An antibody approaching the chosen site on the divalent-cation tolerance protein CutA, from the Parcubacteria group, faced a largely helical surface on which acidic side chains lay among small and nonpolar ones. Covering such a surface risks stripping water from carboxylates without offering anything in return. All structures and binding effects described here were inferred by computation rather than observed.

The target sequence was: MTILYLVAANESEADEIAASLLEQKLIACAKKFETKSIFRWQGEIKKASEVILLLETEDRLFDEIEKEIAKVHSHKTFVLASIPTDKVSRGVKEWLEEELKQP

The starting Fv was: VH: EVQLLESGGGLVQPGGSLRLSCAASGFLFGFYVMSWVRQAPGKGLEWVSAISSSGGTIYYADSVKGRFTISRDNSKNTLYLQMNSLRAEDTAVYYCAKVELLRRSLAFWGQGTLVTVSS VL: DIVMTQSPDSLAVSLGERATINCKSSQSLLDTDYERNALAWYQQKPGQPPKLLIYWASNRDSGVPDRFSGSGSGTDFTLTISSLQAEDVAVYYCQQTYTDLLTFGQGTKVEIK

This is the structural model for those sequences.
């Protein structure tokens, strides 16, 4: 199992990205968190309200997921980071095999 | 497969009211912006209204603002249009459409339901 | 709000010939973050609902034949049917999707000459 960290600009964007990935069986689950960001941009410190998505999937699907997300964020800075897991609880591997796009 | 089925159209007198429904299936309805578009007989397309996935943000065309109310019930996968103070110029086929922000377009359309406003 | 103007209103083209439909917006549709124009084209055949044809000004929707192409930027856009087929008889609409107040062009009827 791999968890992908993604930041979306707002709730509507987060919802549609998650829906698209779920409908294509590229992820098994999306955890959505509203957040307030503080960041550096063009030499200044800025604030924004954003949405964090934690996407539960497998490493083999990363490139396809990035390609799908890039259709929305192609030249806009977006963060997509892979967080590998070591161990998962019983049944999770089987759940991912059932719910994800087959090799 | 995406399916959108409009209902609730019919004949109504000027000043009357009508409620349209759109039953959605084959996609995660609660995650998409939805829209109503109408077409008067023999005329072009006119966008009517749109509602965000959560229902929290709503937009109306000036021609219907104050008279029409768009709503949704995500637990029932249903989009609604409450039409009040109907006028003859509201006579049209009303289409339900799935908006896809990734494509910036009305990606899927229903078959439409006819509303006739006549004395 | 953004006004969309199509030309011509009606177009008759011989089978296998090129059909060209123009669409002008009252302001630029260029989304500078995506470097793409927020314009869609729809096909509506007689007795049918509209069908998405082109999105982001130039991208064909799934299953749309290669003879359909969209082009243009800013305020001026074109839909081209490179070799008109009998099944292409329809009304074609452009739509701006730049703002939340979506607007359509008035439509262009394409017929076989």
């Amino acid at each position: 199992m791999t968890i992908l960290y993604l930041v979306a600009a707002n709730e509507s964007e987060a919802d549609e990205i998650a829906a698209s990935l779920l409908e294509q069986k590229l992820i098994a689950c999306a955890k959505k968190f509203e957040t307030k960001s503080i960041f550096r941009w063009q030499g200044e410190i800025k604030k924004a309200s954003e949405v964090i998505l934690l996407l539960e999937t497998e490493d083999r699907l990363f490139d396809e997921i990035e390609k799908e997300i890039a259709k929305v964020h192609s030249h806009k800075t977006f963060v997509l980071a892979s967080i590998p897991t070591d161990k998962v609880s019983r049944g999770v591997k089987e759940w991912l095999e059932e719910e994800l796009k087959q090799p | 497969e995406v399916q959108l089925l409009e209902s609730g159209g019919g004949l109504v007198q000027p000043g009357g009211s009508l409620r349209l429904s759109c039953a959605a299936s084959g996609f995660l309805f609660g995650f998409y912006v939805m829209s109503w578009v109408r077409q008067a007989p023999g005329k072009g397309l006119e966008w009517v209204s749109a509602i965000s996935s959560s229902g929290g943000t709503i937009y109306y065309a000036d021609s219907v603002k104050g008279r029409f109310t768009i709503s949704r019930d995500n637990s029932k996968n249903t989009l609604y249009l409450q039409m009040n103070s109907l006028r003859a110029e509201d006579t049209a086929v009303y289409y339900c459409a799935k908006v896809e922000l990734l494509r910036r377009s009305l990606a899927f359309w229903g078959q439409g339901t006819l509303v006739t406003v006549s004395s | 709000d953004i006004v969309m103007t199509q030309s011509p209103d009606s177009l008759a083209v011989s089978l296998g010939e090129r059909a060209t439909i123009n669409c002008k917006s009252s302001q630029s549709l260029l989304d500078t973050d995506y470097e793409r124009n927020a314009l869609a084209w729809y096909q509506q055949k007689p007795g049918q609902p509209p069908k998405l044809l082109i999105y982001w000004a130039s991208n064909r929707d799934s299953g749309v034949p290669d003879r359909f192409s969209g082009s243009g930027s800013g305020t001026d856009f074109t839909l081209t049917i490179s070799s008109l087929q009998a099944e292409d008889v329809a009304v074609y609409y452009c739509q701006q999707t730049y703002t939340d107040l979506l607007t359509f062009g008035q439509g262009t009827k394409v017929e076989i000459k």

Residues are numbered sequentially along each chain; binder residues carry the prefix VH or VL, and unprefixed residues belong to the target. In the starting model, VH L28, F31 and Y32 of CDR-H1 lay along the helix from D15 to E23, while VH L101 and L102 of CDR-H3 hydrogen-bonded to E16 through their backbone. Each design was built on and compared with the best so far, termed the reference.

With VH F31Y and VL D33R/Y34F, predicted binding improved. VH Y31 covered D15 and A19 as phenylalanine had, VL F34 settled against S74, and VL R33 grazed H75. VL E35 also gained a salt bridge to K76, and VH L102 reached I17. Replacing an acid with a base plausibly suited this acidic site, although no mutation was isolated. All three were carried forward.

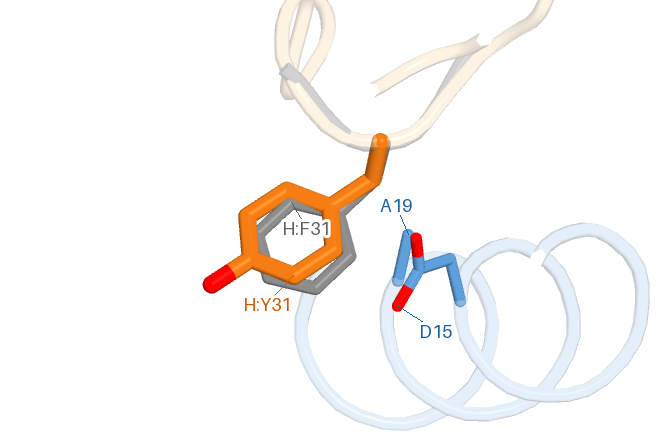
VH F31Y beside D15 and A19, with the old side chain in gray, the new in orange and target residues in blue. Dashes in these pictures mark polar contacts in a single prediction; some don't hold up in repeat predictions, and the text doesn't count them.

Computed binding after VH Y32W/E100S and VL T97G was much stronger. The larger ring of VH W32 added S20 and E23 to the packing on E16 and A19, while retaining a hydrogen bond to E23. VH S100 hydrogen-bonded to E16, which the glutamate had only brushed, and VH K98 formed a salt bridge with E23. VL position 97 made no steady contact either way. This design became the reference.

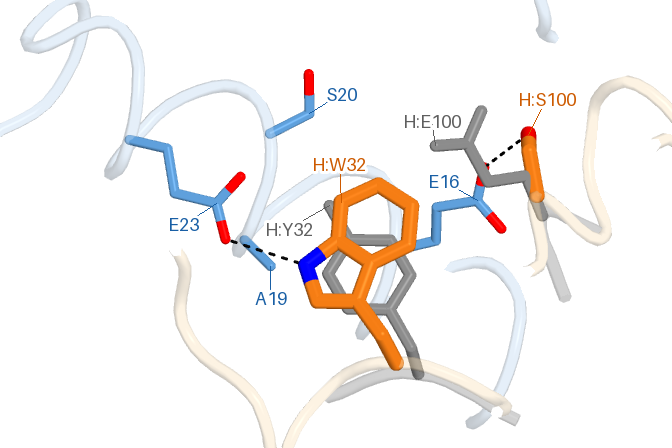
VH Y32W/E100S with E16, A19, S20 and E23.

The reversion VH S100E, compared with the reference, produced looser predicted binding. A carboxylate now stood close to that of E16, exchanging a hydrogen bond for likely repulsion, and the salt bridge from VH K98 to E23 disappeared. Serine therefore appeared to account for part of the preceding gain, and was retained.

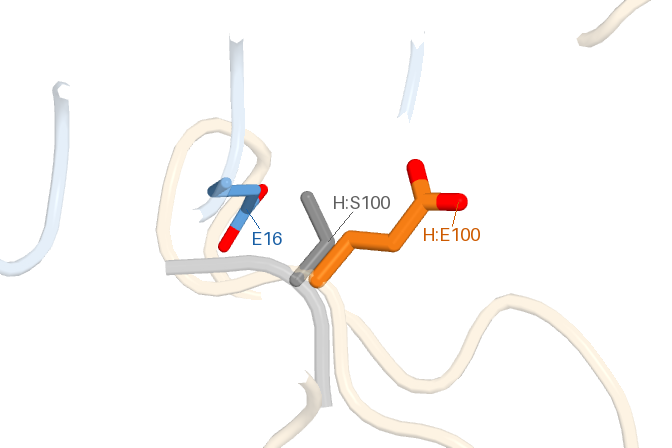
VH S100E next to E16.

With VH F27K/W32N/L101S, modelled binding weakened sharply. VH N32 was too short to span the helix and scarcely reached E16; the pose shifted, and VH L28 lost its hold on L22 and E23. VH S101 preserved the leucine's contacts with S12 and E16, and VH K27 gave up only a marginal one. Loss of the tryptophan was thus the likeliest cause, though not a proven one.

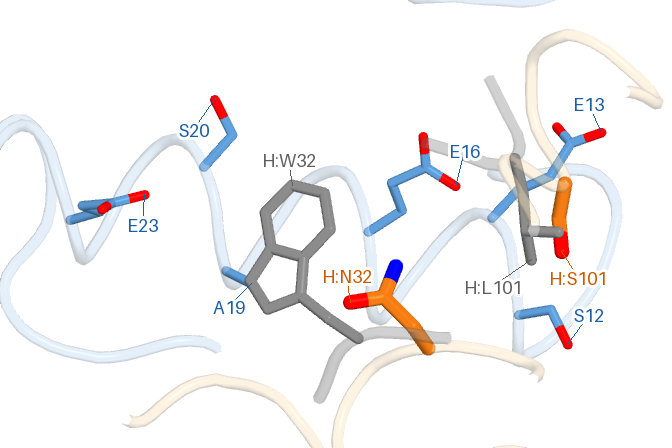
VH W32N/L101S with S12, E13, E16, A19, S20 and E23.

Predicted binding after VH S100D was greatly reduced. The complex could not be modelled with confidence, so no new contacts could be read. As with glutamate, an acid replacing the hydroxyl that bonded to E16 was presumably repelled.

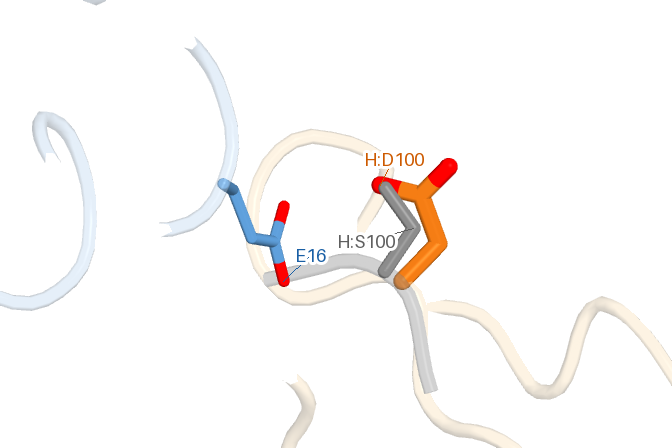
VH S100D and the target's E16.

VH S105A with VL F34Y/L102P gave looser computed binding than the reference. VL Y34 kept S74 but no longer packed on H73, and VL R33 lost a salt bridge that it made to E13 in the reference. The other two positions had no steady target contact, although indirect effects on loop shape, especially from proline, could not be excluded.

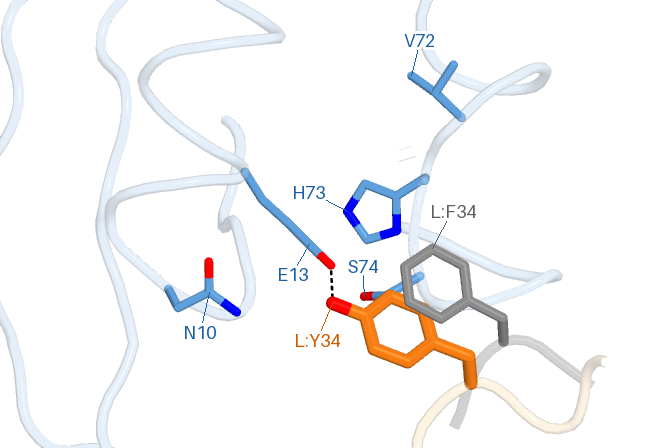
VL F34Y with N10, E13, V72, H73 and S74.

With VH L28V/S100F and VL Y55N, binding was predicted to weaken. The shorter VH V28 held E23 but withdrew from A19 and L22, and VH F100 had no hydroxyl to offer E16. VL N55, in the framework, lost a glancing contact with K71. Either VH mutation could have explained the decline.

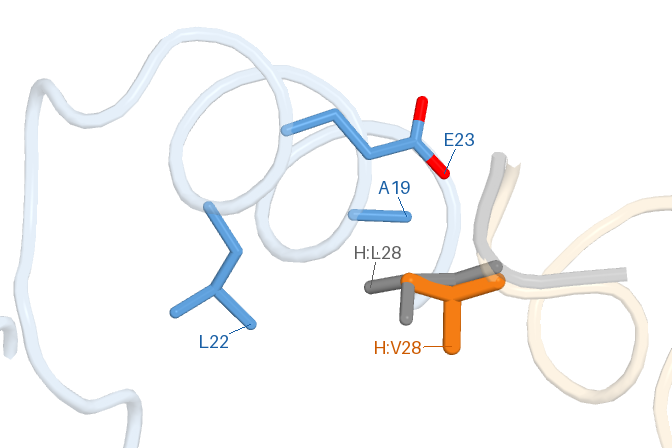
VH L28V with A19, L22 and E23.

Modelled binding after VH L28A alone was reduced. The backbone hydrogen bond to E23 survived, but a methyl group could not reach A19 and L22, and VH Y31 also came away from A19. Leucine evidently contributed through its nonpolar reach along the helix.

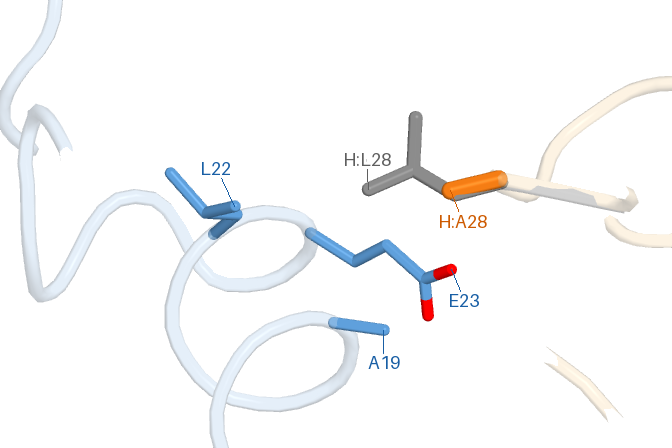
VH L28A beside A19, L22 and E23.

Relative to the reference, VH S100L/L101E with VL Y55W produced far looser predicted binding. VH L100 forfeited the hydrogen bond to E16. VH E101 kept its backbone bond to that residue but left S12 and brought another acid to the site. VH W32 also lost packing on S20 and E23, while the larger VL W55 still only skimmed K71.

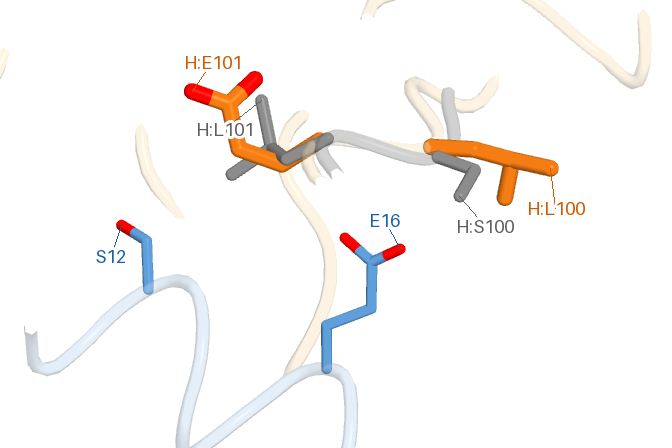
VH S100L/L101E with S12 and E16.

With VH L102I, computed binding weakened. Isoleucine retained E13, E16 and V72 but missed I17, and the salt bridge between VL R33 and E13 was lost; new VL contacts with H75 and K71 did not compensate. Since the two side chains are isomers, this position seemed sensitive to shape as well as hydrophobicity.

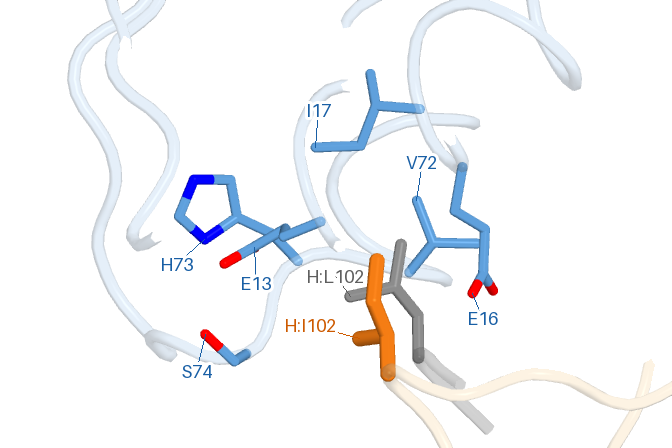
VH L102I among E13, E16, I17, V72, H73 and S74.

Binding after VH S53R/L102K and VL Y55L was predicted to fall steeply. No reliable pose emerged, leaving the cause uncertain. Lysine would have placed a charge where leucine met the nonpolar I17 and V72, and arginine would have added bulk near D15. Extra positive charge was apparently not enough, even against an acidic surface.

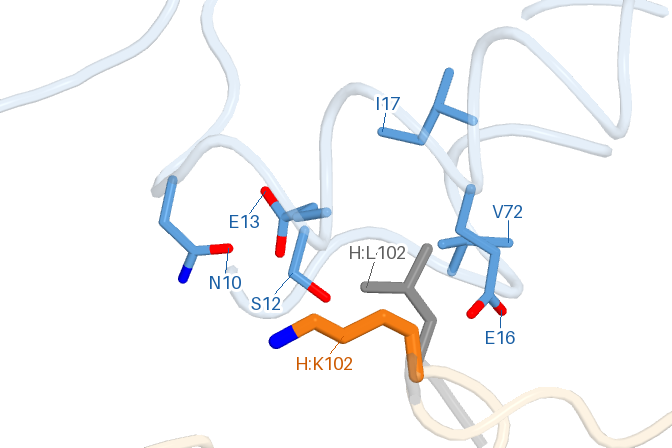
VH L102K with N10, S12, E13, E16, I17 and V72.

VH Y31G, set against the reference, produced tighter predicted binding. The ring's packing on D15 and A19 gave way to a hydrogen bond between the backbones of VH G31 and E16, and VH S53 of CDR-H2 now packed on and hydrogen-bonded to D15. Removing the side chain probably let the loop approach the helix more closely, outweighing the loss of the salt bridge from VH K98 to E23. This design became the reference.

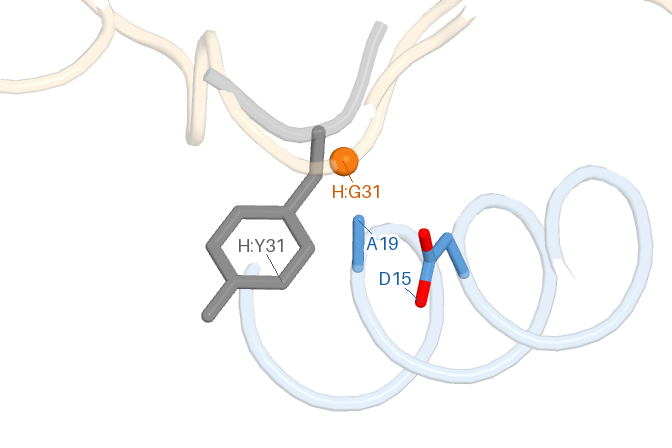
VH Y31G beside D15 and A19.

With VH L28V/S100K and VL F34H, modelled binding declined. VH V28 again fell short of L22, whereas VL H34 maintained the contact with S74. Despite its complementary charge, VH K100 hardly met E16, suggesting that a long side chain could not reproduce the geometry of the serine hydroxyl.

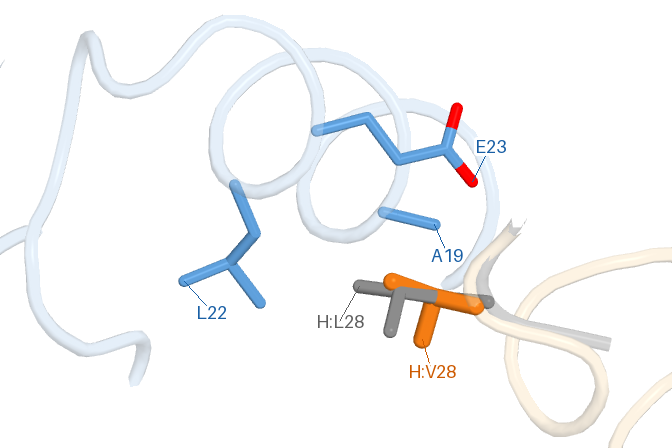
VH L28V against A19, L22 and E23.

Computed binding after VH G31N/L102A/R103M was much reduced. VH N31 contacted D15 and A19 but lacked glycine's backbone bond to E16. VH A102 touched K71 yet abandoned the packing on E13, E16, I17 and V72, and VH M103 lost the arginine's faint contacts. VH W32 also disengaged from S20 and E23, so both loops were affected.

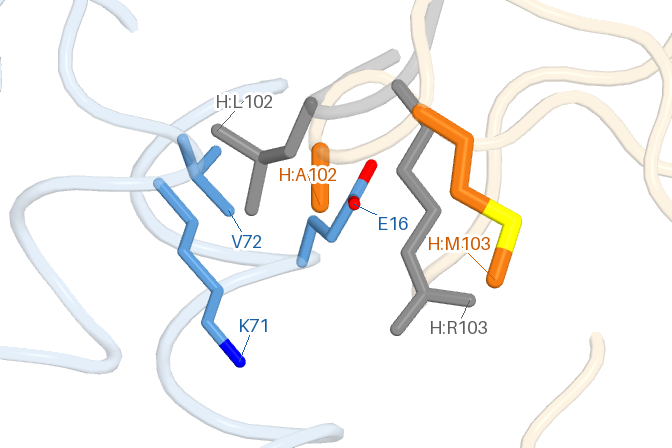
VH L102A/R103M with E16, K71 and V72, the old binder superposed on the new pose.

VH L28G/G31F with VL F34L yielded far looser predicted binding than the reference. VH G28 retained only its backbone bond to E23, and VH F31 restored ring packing on D15 and A19 at the expense of the bond to E16. VH W32 again lost S20 and E23, suggesting that its placement depended on its neighbours. VL L34 kept S74 and added H75.

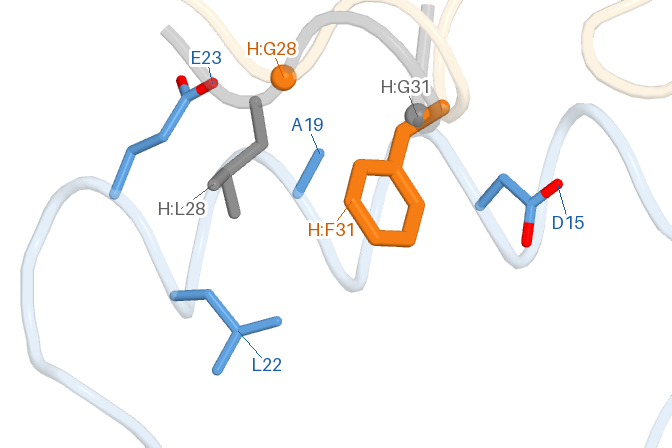
VH L28G/G31F with D15, A19, L22 and E23.

With VH L102Q/R103K and VL F34Y, predicted binding weakened. VH Q102 reached the same residues as leucine, but a polar amide probably suited I17 and V72 less well. VH K103 remained peripheral, VL Y34 lost its packing on S74, and VL R33 switched its salt bridge from E13 to E50. The reference was retained.

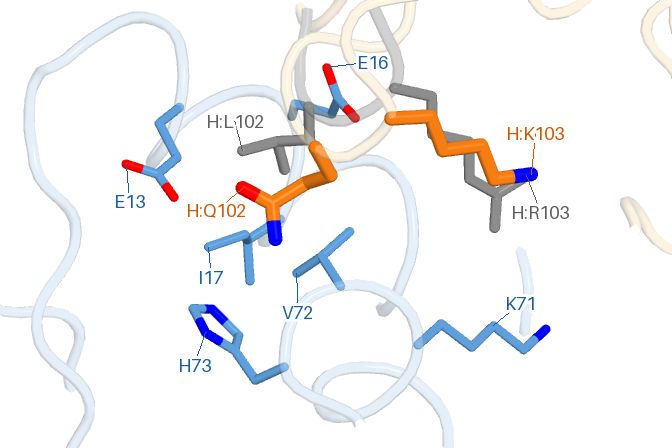
VH L102Q/R103K with E13, E16, I17, K71, V72 and H73.

The best design overall combined VH F31G/Y32W/E100S with VL D33R/Y34F/T97G. It had a confidently modelled interface and was predicted to bind far better than the starting Fv.

Its sequence was: VH: EVQLLESGGGLVQPGGSLRLSCAASGFLFGGWVMSWVRQAPGKGLEWVSAISSSGGTIYYADSVKGRFTISRDNSKNTLYLQMNSLRAEDTAVYYCAKVSLLRRSLAFWGQGTLVTVSS VL: DIVMTQSPDSLAVSLGERATINCKSSQSLLDTRFERNALAWYQQKPGQPPKLLIYWASNRDSGVPDRFSGSGSGTDFTLTISSLQAEDVAVYYCQQGYTDLLTFGQGTKVEIK

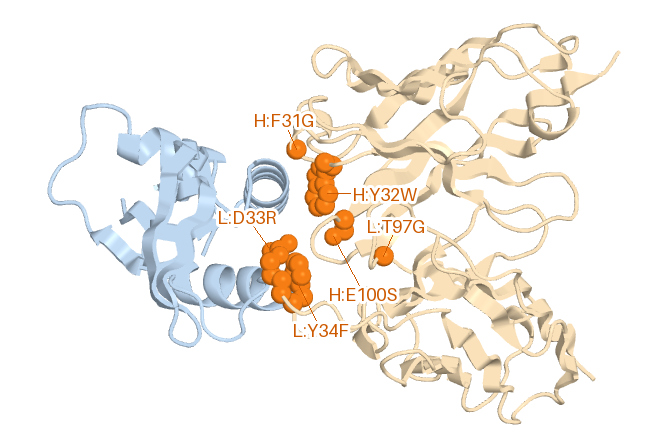
The final complex, with the target in pale blue, the binder in pale orange and side chains that differ from the start as orange spheres.

Taken together, the predictions favored a binder that met E16 with neutral hydrogen-bonding groups: a small hydroxyl at VH 100, the backbone of VH 101 and 102, and a backbone contact from glycine at VH 31, whose small size also accompanied the engagement of D15 by VH S53. Around this polar centre they favored leucine at VH 28 for A19 and L22, tryptophan at VH 32 across the helix from E16 to E23, and leucine at VH 102 for I17 and V72. At the edge, VL R33 paired with E13 and VL F34 rested on S74, although neither was tested alone.

The clearest liability was an acid at VH 100, and designs with bulky or basic residues there also fared worse. The predictions likewise argued against shortening VH 28 or 32, returning a ring to VH 31, or changing the shape or polarity of VH L102, with the firmest evidence coming from the single mutations at VH 28, 31, 100 and 102.